# Side-chain changes in a minibinder against FlgN

A tryptophan, with its broad aromatic ring, stands out among the leucines, alanines and charged residues of a largely helical site on the flagellar protein FlgN from *Agromyces tardus*. The starting binder is a 67-residue miniprotein that lays two helices and a loop across this surface. All structures and binding outcomes here are computed predictions, with no experimental measurement behind them.

Target sequence: MLPGAPLDEHAIDLLREQLAALDRLRIGVLDELPALAPPDVIREWRSSAADRCSERIRELNADAHWIGEHLHDAALALRHRIDEVEAQLAERRAAAALAAASVATPPSEGWRWTTG

Starting binder: DEDALLARAFVRFFLAAEPEDRPGRIEIFVAYFREQIRNLQPFTVEGFRRFAEANLGRELTPEEFSL

Folding the sequences together gives this model.
């Protein structure tokens, strides 16, 4: 993918792949967080959904929540970016169609060519 | 799978930080995605590492970045 490349159908495809990747990353991060935390915290976390006395468990739950919310917000921003790119591409397609119609109707070289 | 490796890399990067620094690690991770989206670039483990190092102004330690 070329940096700063003009928006096109390949850009839309890449952005949709990025959206899918963010969703997989969100799920993957939330799965990996307990797997890599200290074993005693992991054991307590799994057994204490109703027990909120442990400061370490509360901190891990808050971290998981914050990560999830931030990745959700990134996915929303990406959805908005996709909408913008789709709108820009639609505008460019309309302009190209208008330009092609002008060439088919010979505006500047018309006396030499007939519309076919 | 690059997405699985990236998720693991981020979690290690996040957990290596002291608790008070962890919100900033989330911000770095999210900022990486925003930059890649803006530039139409894929999300990669190496790209994340370099982005994080640039934001911290130093190389990551082995505890902060390992696969």
């Amino acid at each position: 993918m070329l940096p700063g490349a003009p928006l096109d159908e390949h850009a839309i495809d890449l952005l949709r792949e990025q959206l899918a990747a963010l969703d997989r990353l969100r799920i993957g991060v939330l799965d990996e967080l307990p797997a890599l935390a200290p074993p005693d915290v992991i054991r307590e976390w799994r057994s204490s959904a109703a027990d909120r006395c442990s400061e370490r468990i509360r901190e891990l739950n808050a971290d998981a929540h914050w990560i999830g919310e931030h990745l959700h917000d990134a996915a929303l921003a990406l959805r908005h970016r996709i909408d913008e790119v789709e709108a820009q591409l639609a505008e460019r397609r309309a302009a190209a169609a208008l330009a092609a119609a002008s060439v088919a109707t010979p505006p500047s070289e018309g006396w030499r060519w007939t519309t076919g | 799978d690059e997405d699985a490796l990236l998720a693991r890399a981020f979690v290690r990067f996040f957990l290596a930080a002291e608790p008070e620094d962890r919100p900033g690690r989330i911000e770095i991770f999210v900022a990486y995605f925003r930059e890649q989206i803006r530039n139409l670039q894929p999300f990669t483990v190496e790209g994340f590492r370099r982005f994080a190092e640039a934001n911290l102004g130093r190389e990551l330690t082995p505890e902060e970045f390992s696969l």

Every change is made in the binder. Each mutant is built from and compared with the template, meaning the best design so far.

## Arg8Lys, Gln36Thr and Phe43Tyr

Binder Arg8 forms a salt bridge with target Glu32, Gln36 grazes target Gln18, and Phe43 rests on target Gln18, Ala21 and Leu22. The mutant comes out behind in the prediction, without a reliable pose. Lysine keeps the charge but has less reach, and tyrosine may bring a hydroxyl into a mostly nonpolar patch.

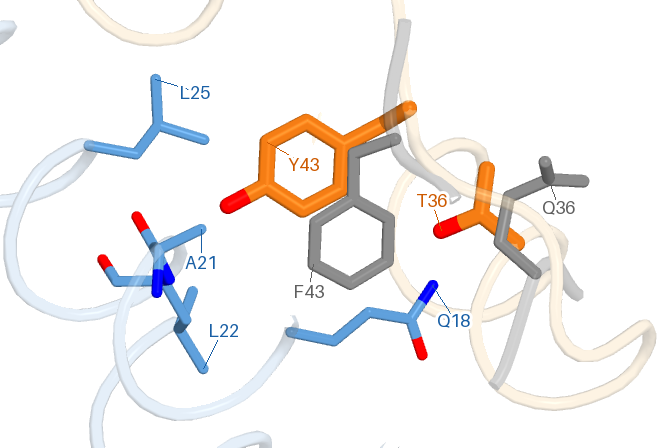
Phe43Tyr and Gln36Thr near target Gln18, Ala21, Leu22 and Leu25, with old side chains gray, new ones orange and target residues blue. Here and below, any dashes link polar atoms that lie close in one sampled model; some don't hold up in repeat predictions, and the text doesn't count them.

## Leu6Phe and Ile37Lys

Binder Leu6 and Ile37 touch target Leu25 and Leu78, respectively. Computed binding goes down, and the pose becomes uncertain. A charged lysine plausibly suits a leucine partner poorly, though the bulkier phenylalanine could also contribute.

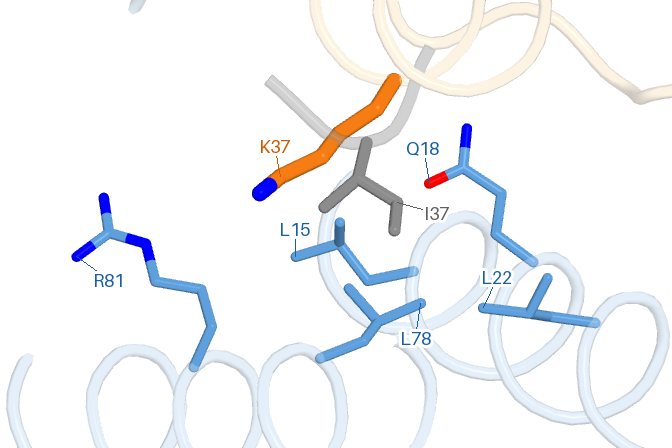
Ile37Lys with target Leu15, Gln18, Leu22, Leu78 and Arg81.

## Leu15Met, Arg22His and Ile26Val

Binder Leu15 contacts target Leu33 and Leu36, Arg22 pairs with target Asp63, and Ile26 lies against target Trp66, Ile67 and His70. Together the changes are predicted to be harmless, but the template stays. Met15 trades target Leu36 for Leu60, His22 hydrogen-bonds to Asp63, and Val26 keeps the same partners, while binder Pro23 gains Trp66. Each replacement seems to preserve enough of the original role.

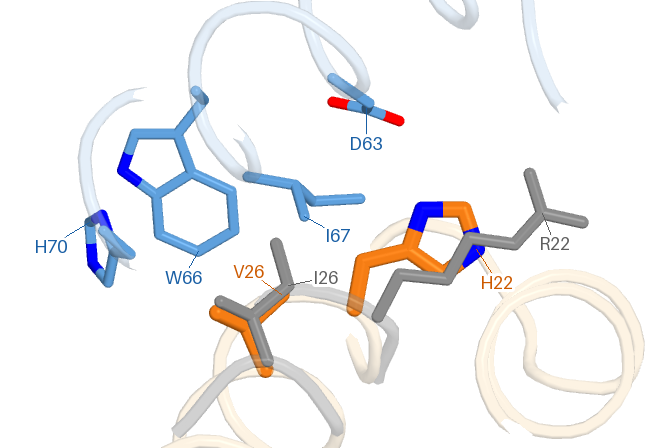
Ile26Val and Arg22His with target Asp63, Trp66, Ile67 and His70.

## Ala7Phe and Leu40Phe

Binder Ala7 sits against target Gly28 and Val29, and Leu40 against target Ala11 and Leu15. This pair is predicted to be harmful and yields no dependable complex. An alanine facing a glycine suggests closely apposed helices, with little room for a ring.

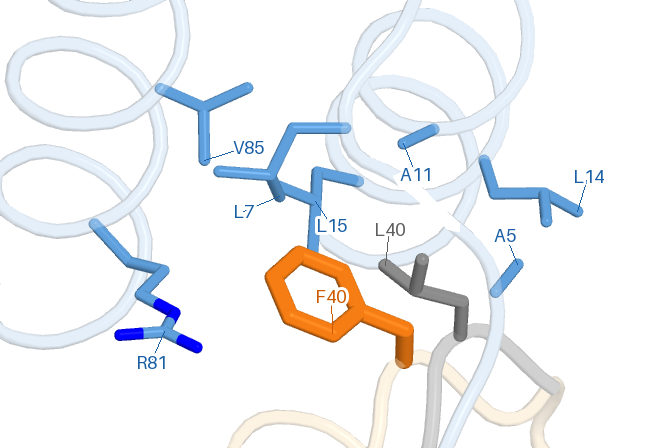
Leu40Phe with target Ala11, Leu14, Leu15 and Arg81.

## Leu6Phe, Ile37Lys and Leu40Gly

The binder's Leu6, Ile37 and Leu40 cover target Leu25, Leu78 and the Ala11–Leu15 patch, respectively. Computed binding goes down sharply, with no trustworthy pose. Only Leu40Gly separates this mutant from the earlier Leu6Phe and Ile37Lys pair, so glycine appears to deepen the loss, perhaps by removing packing and loosening the loop.

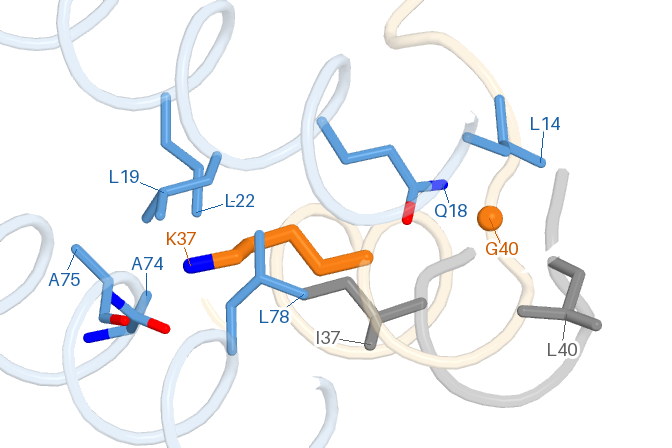
Leu40Gly and Ile37Lys, laid onto the template's pose, with target Leu14, Gln18, Leu22 and Leu78.

## Phe10Leu, Leu15Tyr and Leu40Glu

Binder Phe10 contacts target Val29 and Ile67, Leu15 meets target Leu33 and Leu36, and Leu40 meets target Ala11 and Leu15. The prediction puts the mutant behind and cannot place it reliably. Tyrosine and glutamate both bring polar groups to hydrophobic partners, a possible cost.

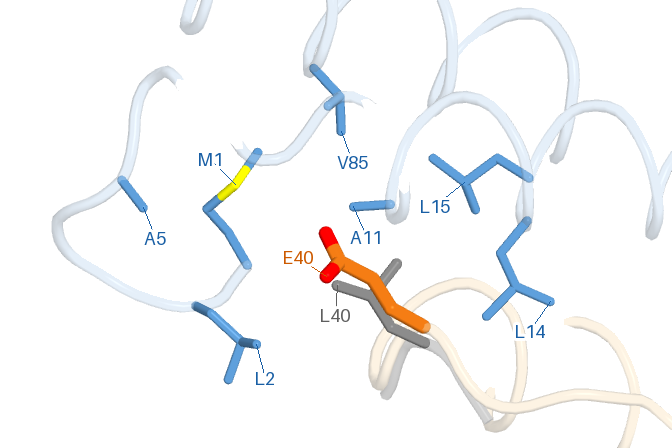
Leu40Glu with target Ala11, Leu14, Leu15 and Val85.

## Arg8Gln and Phe10Gln

Binder Arg8 offsets the charge of target Glu32, while Phe10 spans target Val29 and Ile67. With both replaced, computed binding goes down and the arrangement is unresolved. Glutamine supplies neither a positive charge nor a broad nonpolar face, and either loss could matter.

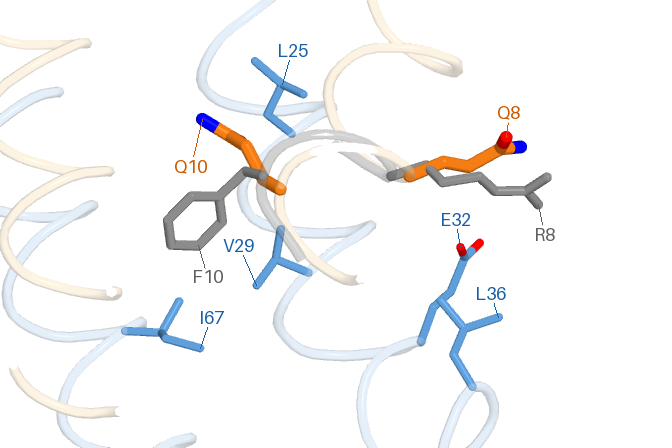
Arg8Gln and Phe10Gln with target Val29, Glu32 and Ile67.

## Asp3Glu and Glu27Leu

Binder Asp3 touches target Ala21 and Arg24, forming a salt bridge with the latter, whereas Glu27 has no lasting contact. The mutant comes out ahead in the prediction and becomes the template. Glu3 keeps Ala21 and the salt bridge but loses the packing against Arg24. Leu27 brushes target His70, and binder Pro23 gains target Trp66. A more hydrophobic surface beside these rings may help, although neither change is tested alone.

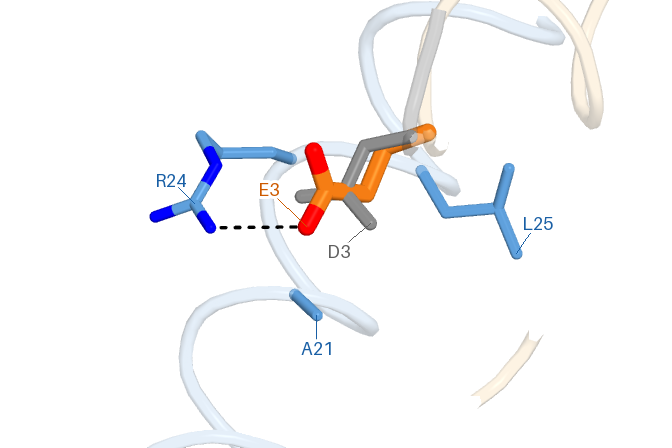
Asp3Glu with target Ala21, Arg24 and Leu25.

## Glu3Gln and Arg8Trp

Binder Glu3 and Arg8 form salt bridges with target Arg24 and Glu32, respectively. Replacing them is predicted to be harmful, and no clear pose emerges. Both replacements are neutral, so lost charge pairing is a likely explanation.

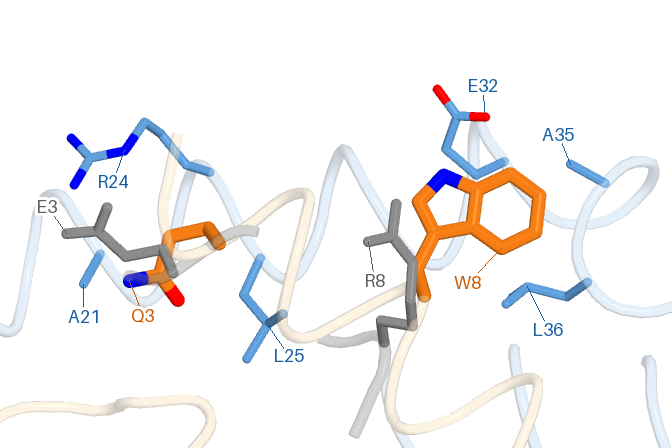
Glu3Gln and Arg8Trp with target Ala21, Arg24, Glu32 and Leu36.

## Phe10Met, Val11Ala and Phe33Met

Binder Phe10 touches target Val29 and Ile67; Val11 nestles among target Val29, Glu32, Leu33 and Leu36; and Phe33 reaches target Leu22, Leu25 and Leu71. Computed binding holds about level, leaving the template in place. Met10 retains only Val29 and Ala11 only Glu32, while Met33 keeps all its partners. Smaller nonpolar residues seem tolerable here, though the contacts do not explain why the losses cost so little.

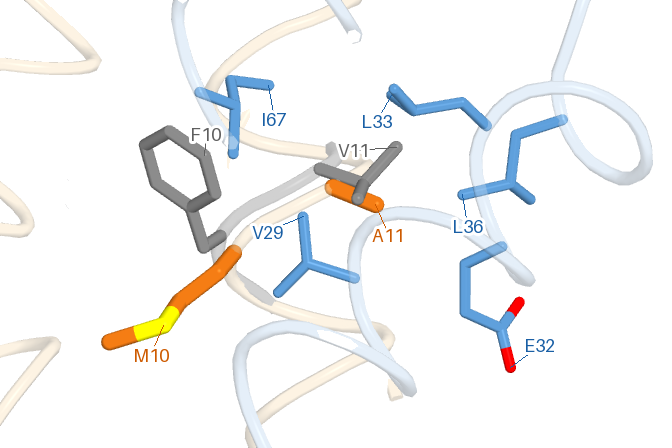
Val11Ala and Phe10Met with target Val29, Glu32, Leu33, Leu36 and Ile67.

## Glu3Asn and Pro42Trp

Binder Glu3 touches target Ala21 and pairs with Arg24, while Pro42 makes no persistent contact. The mutant falls far behind in the prediction, its placement uncertain. Asparagine cannot form the salt bridge, and losing proline may reshape the loop between binder Gln41 and Phe43, both of which touch the target.

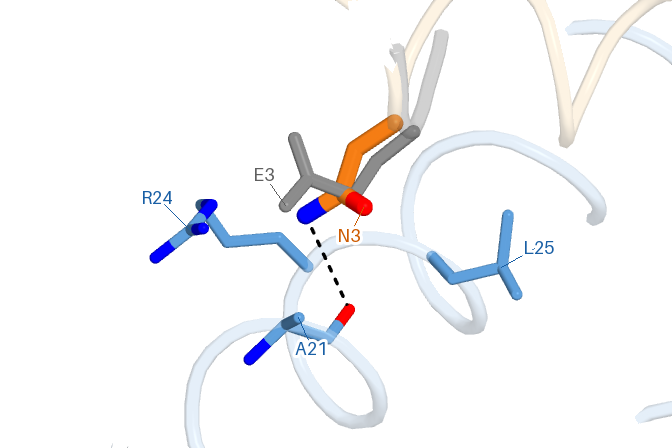
Glu3Asn with target Ala21, Arg24 and Leu25.

## Val11Glu, Leu15Tyr and Ile37Tyr

Binder Val11 and Leu15 share target Leu33 and Leu36, with Val11 also touching Val29 and Glu32; Ile37 meets target Leu78. These changes are predicted to be very harmful, leaving no credible pose. Glutamate would sit among hydrophobic residues and beside a like charge, and the tyrosines may crowd their neighbours.

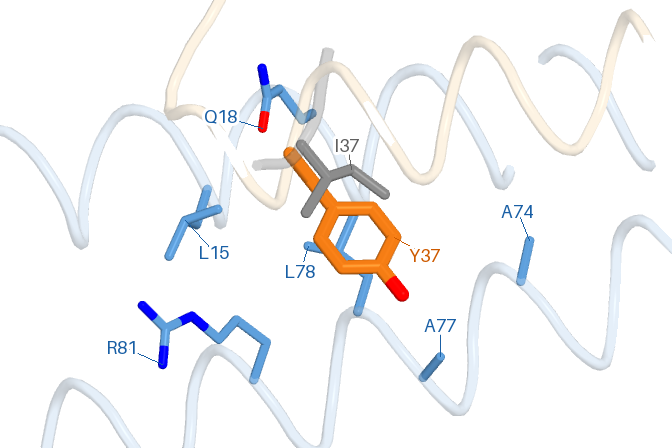
Ile37Tyr with target Gln18, Ala74, Leu78 and Arg81.

## Leu27Arg and Phe43Leu

Binder Leu27 lightly touches target His70, and Phe43 covers target Gln18, Ala21 and Leu22. Computed binding drops steeply, and the complex is poorly defined. Leucine may cover that patch less well than a ring, while arginine puts a charge beside the target's aromatic residues.

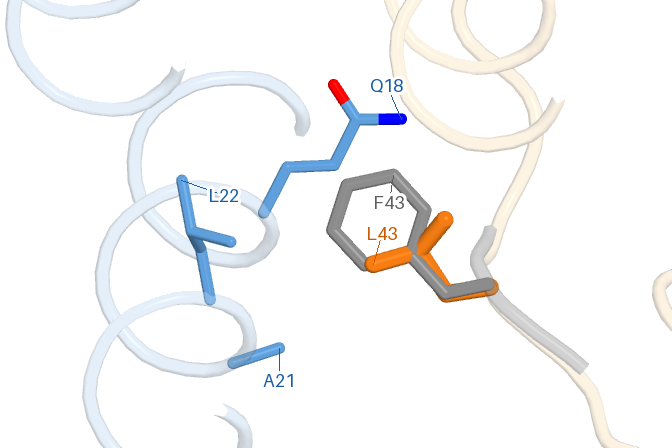
Phe43Leu with target Gln18, Ala21 and Leu22.

## Arg8Trp, Phe14Met and Phe33Met

Binder Arg8 pairs with target Glu32, Phe14 contacts target Leu33, Asp63 and Ile67, and Phe33 contacts target Leu22, Leu25 and Leu71. The mutant comes out behind in the prediction, with no settled pose. Since Phe33Met is tolerated in another combination, suspicion falls on the lost salt bridge or the missing ring at binder position 14.

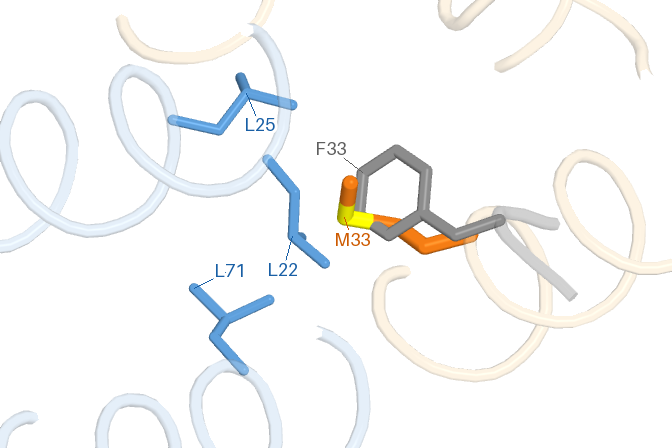
Phe33Met with target Leu22, Leu25 and Leu71.

## Leu6Glu and Phe43Met

Binder Leu6 rests on target Leu25, close to where Phe43 meets target Gln18, Ala21 and Leu22. A large fall in computed binding follows, and the binder cannot be placed with confidence. An acid facing leucine and a flexible chain replacing a ring could both weaken this hydrophobic cluster.

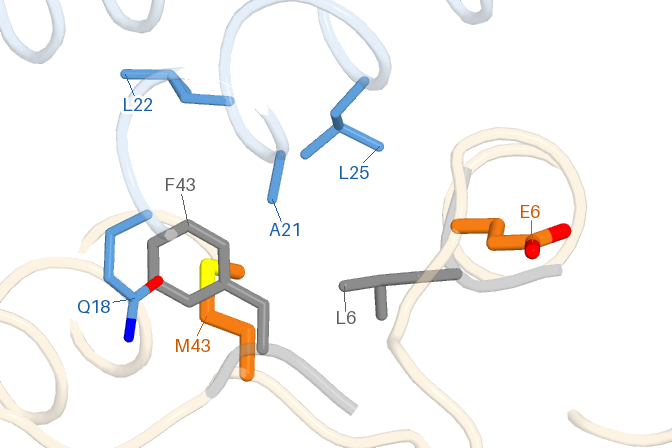
Phe43Met and Leu6Glu with target Gln18, Ala21, Leu22 and Leu25.

## Glu3Lys, Val11Leu and Phe14Lys

Binder Glu3 pairs with target Arg24, while Val11 and Phe14 flank target Leu33 and reach Val29 and Ile67, respectively. The combination is predicted to be strongly harmful and gives no reliable structure. Lys3 would face a like charge and Lys14 would bring a charge among nonpolar residues, obscuring any effect of Leu11.

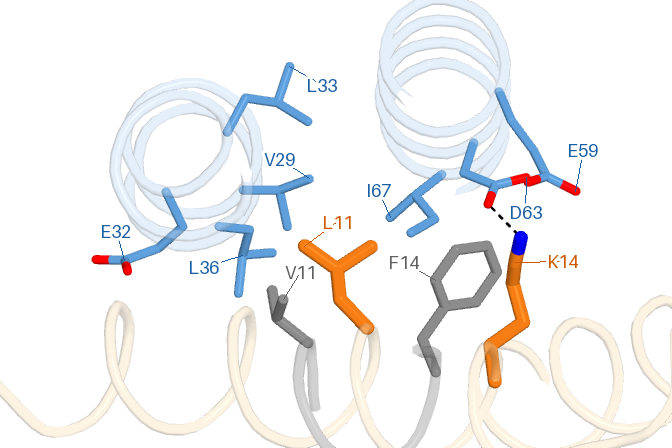
Val11Leu and Phe14Lys with target Val29, Leu33, Asp63 and Ile67.

## Phe33Leu and Leu56Glu

Binder Phe33 lies against target Leu22, Leu25 and Leu71, whereas Leu56 has no stable target contact. Computed binding goes up greatly, and this mutant becomes the template. Leu33 retains only target Leu25, and Glu56 makes no steady contact, so added contacts do not explain the gain. Leucine might ease the fit, or glutamate might suit the binder's own surface; their effects cannot be separated.

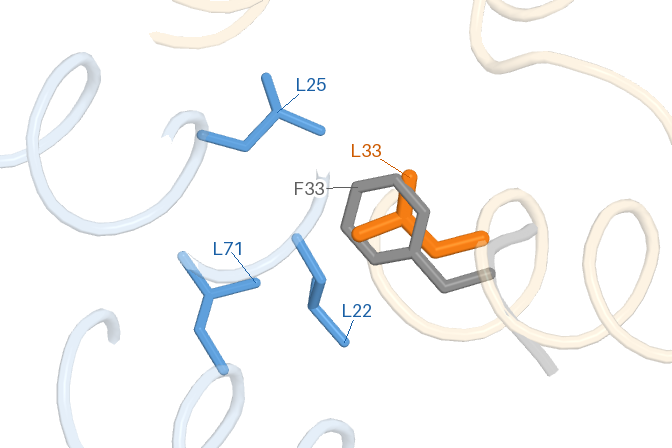
Phe33Leu with target Leu22, Leu25 and Leu71.

## Glu3Asp, Arg49Glu and Ala54Glu

Binder Glu3 contacts target Ala21 and Arg24, while Arg49 and Ala54, in the third helix, have no regular target partners. The prediction places this mutant behind. Asp3 keeps the salt bridge and regains packing against Arg24, and neither new glutamate engages the target. The contacts offer no explanation, so the cost may arise within the binder.

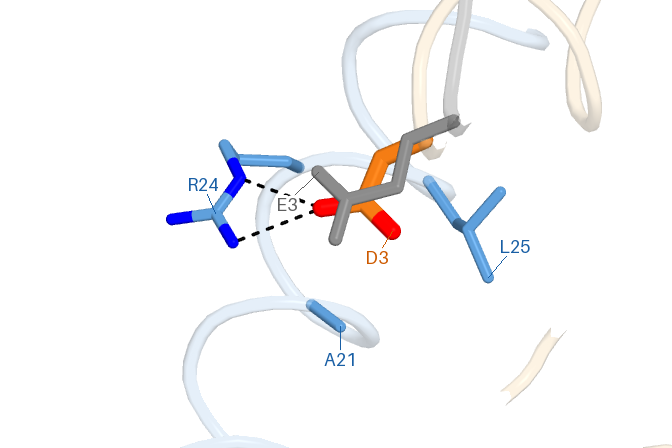
Glu3Asp with target Ala21, Arg24 and Leu25.

## Glu3Asp, Arg34Tyr and Arg49Glu

Binder Glu3 pairs with target Arg24, Arg34 skims target Asp73, Ala74 and Ala77, and Arg49 lacks a steady partner. The changes are predicted to be helpful and are carried forward. Asp3 again packs against Arg24, and Tyr34 settles on target Ala74. Binder Leu33 gains target Leu22, and binder Leu67 gains target Ala77 and Leu78. Compared with the preceding mutant, the advantage lies in adding Tyr34, keeping Ala54, or both; a ring lying over a small alanine is a plausible benefit.

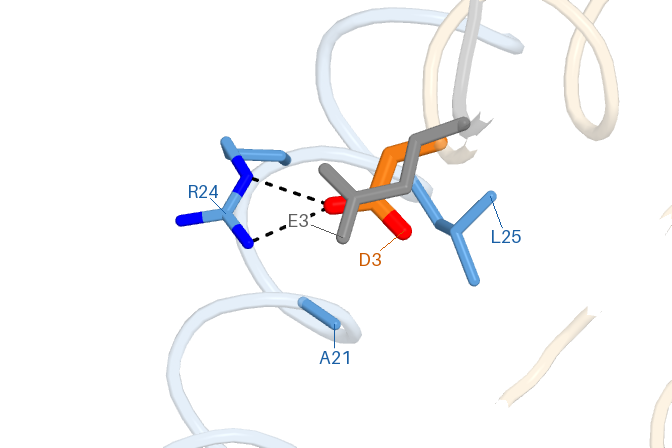
Glu3Asp with target Ala21, Arg24 and Leu25.

## The resulting design

The best design overall carries Glu27Leu, Phe33Leu, Arg34Tyr, Arg49Glu and Leu56Glu, with position 3 back at aspartate. It comes out far ahead of the start in the prediction, with a confidently modelled interface.

Final binder: DEDALLARAFVRFFLAAEPEDRPGRILIFVAYLYEQIRNLQPFTVEGFERFAEANEGRELTPEEFSL

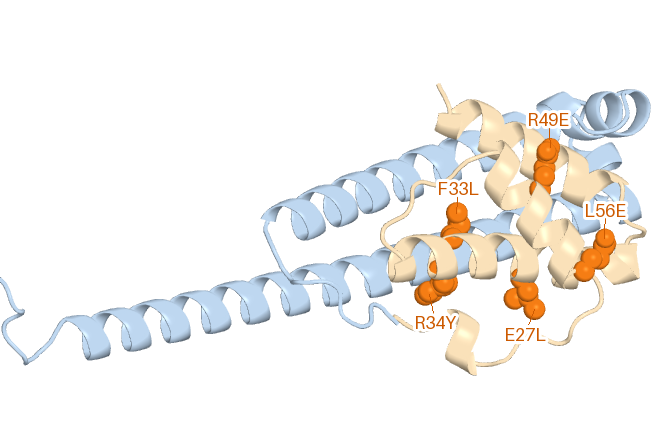
The final complex, with the target pale blue, the binder pale orange and side chains that differ from the start as orange spheres.

## What the target wants

The predictions favor a hydrophobic face flanked by complementary charges, although grouped changes make most single-position preferences tentative. On the binder's first helix, they favor an acid at 3 for target Arg24 and arginine at 8 for target Glu32. Leu6, a small Ala7, nonpolar residues at 10, 11 and 15, and Phe14 cover the target from Leu25 to Leu36 and reach Ile67.

On the second helix, aliphatic residues at 26 and 27 suit target Trp66, Leu33 suits target Leu22 and Leu25, Tyr34 covers target Ala74, and Ile37 meets target Leu78. The following loop is best left with Leu40 against target Leu15, the backbone of Gln41 hydrogen-bonded to target Gln18, and Phe43 over target Ala21 and Leu22.

The predictions argue against removing the charges at binder positions 3 and 8, placing charges on the hydrophobic face, crowding positions 6, 7 or 37 with rings, or replacing Leu40, Pro42 or Phe43.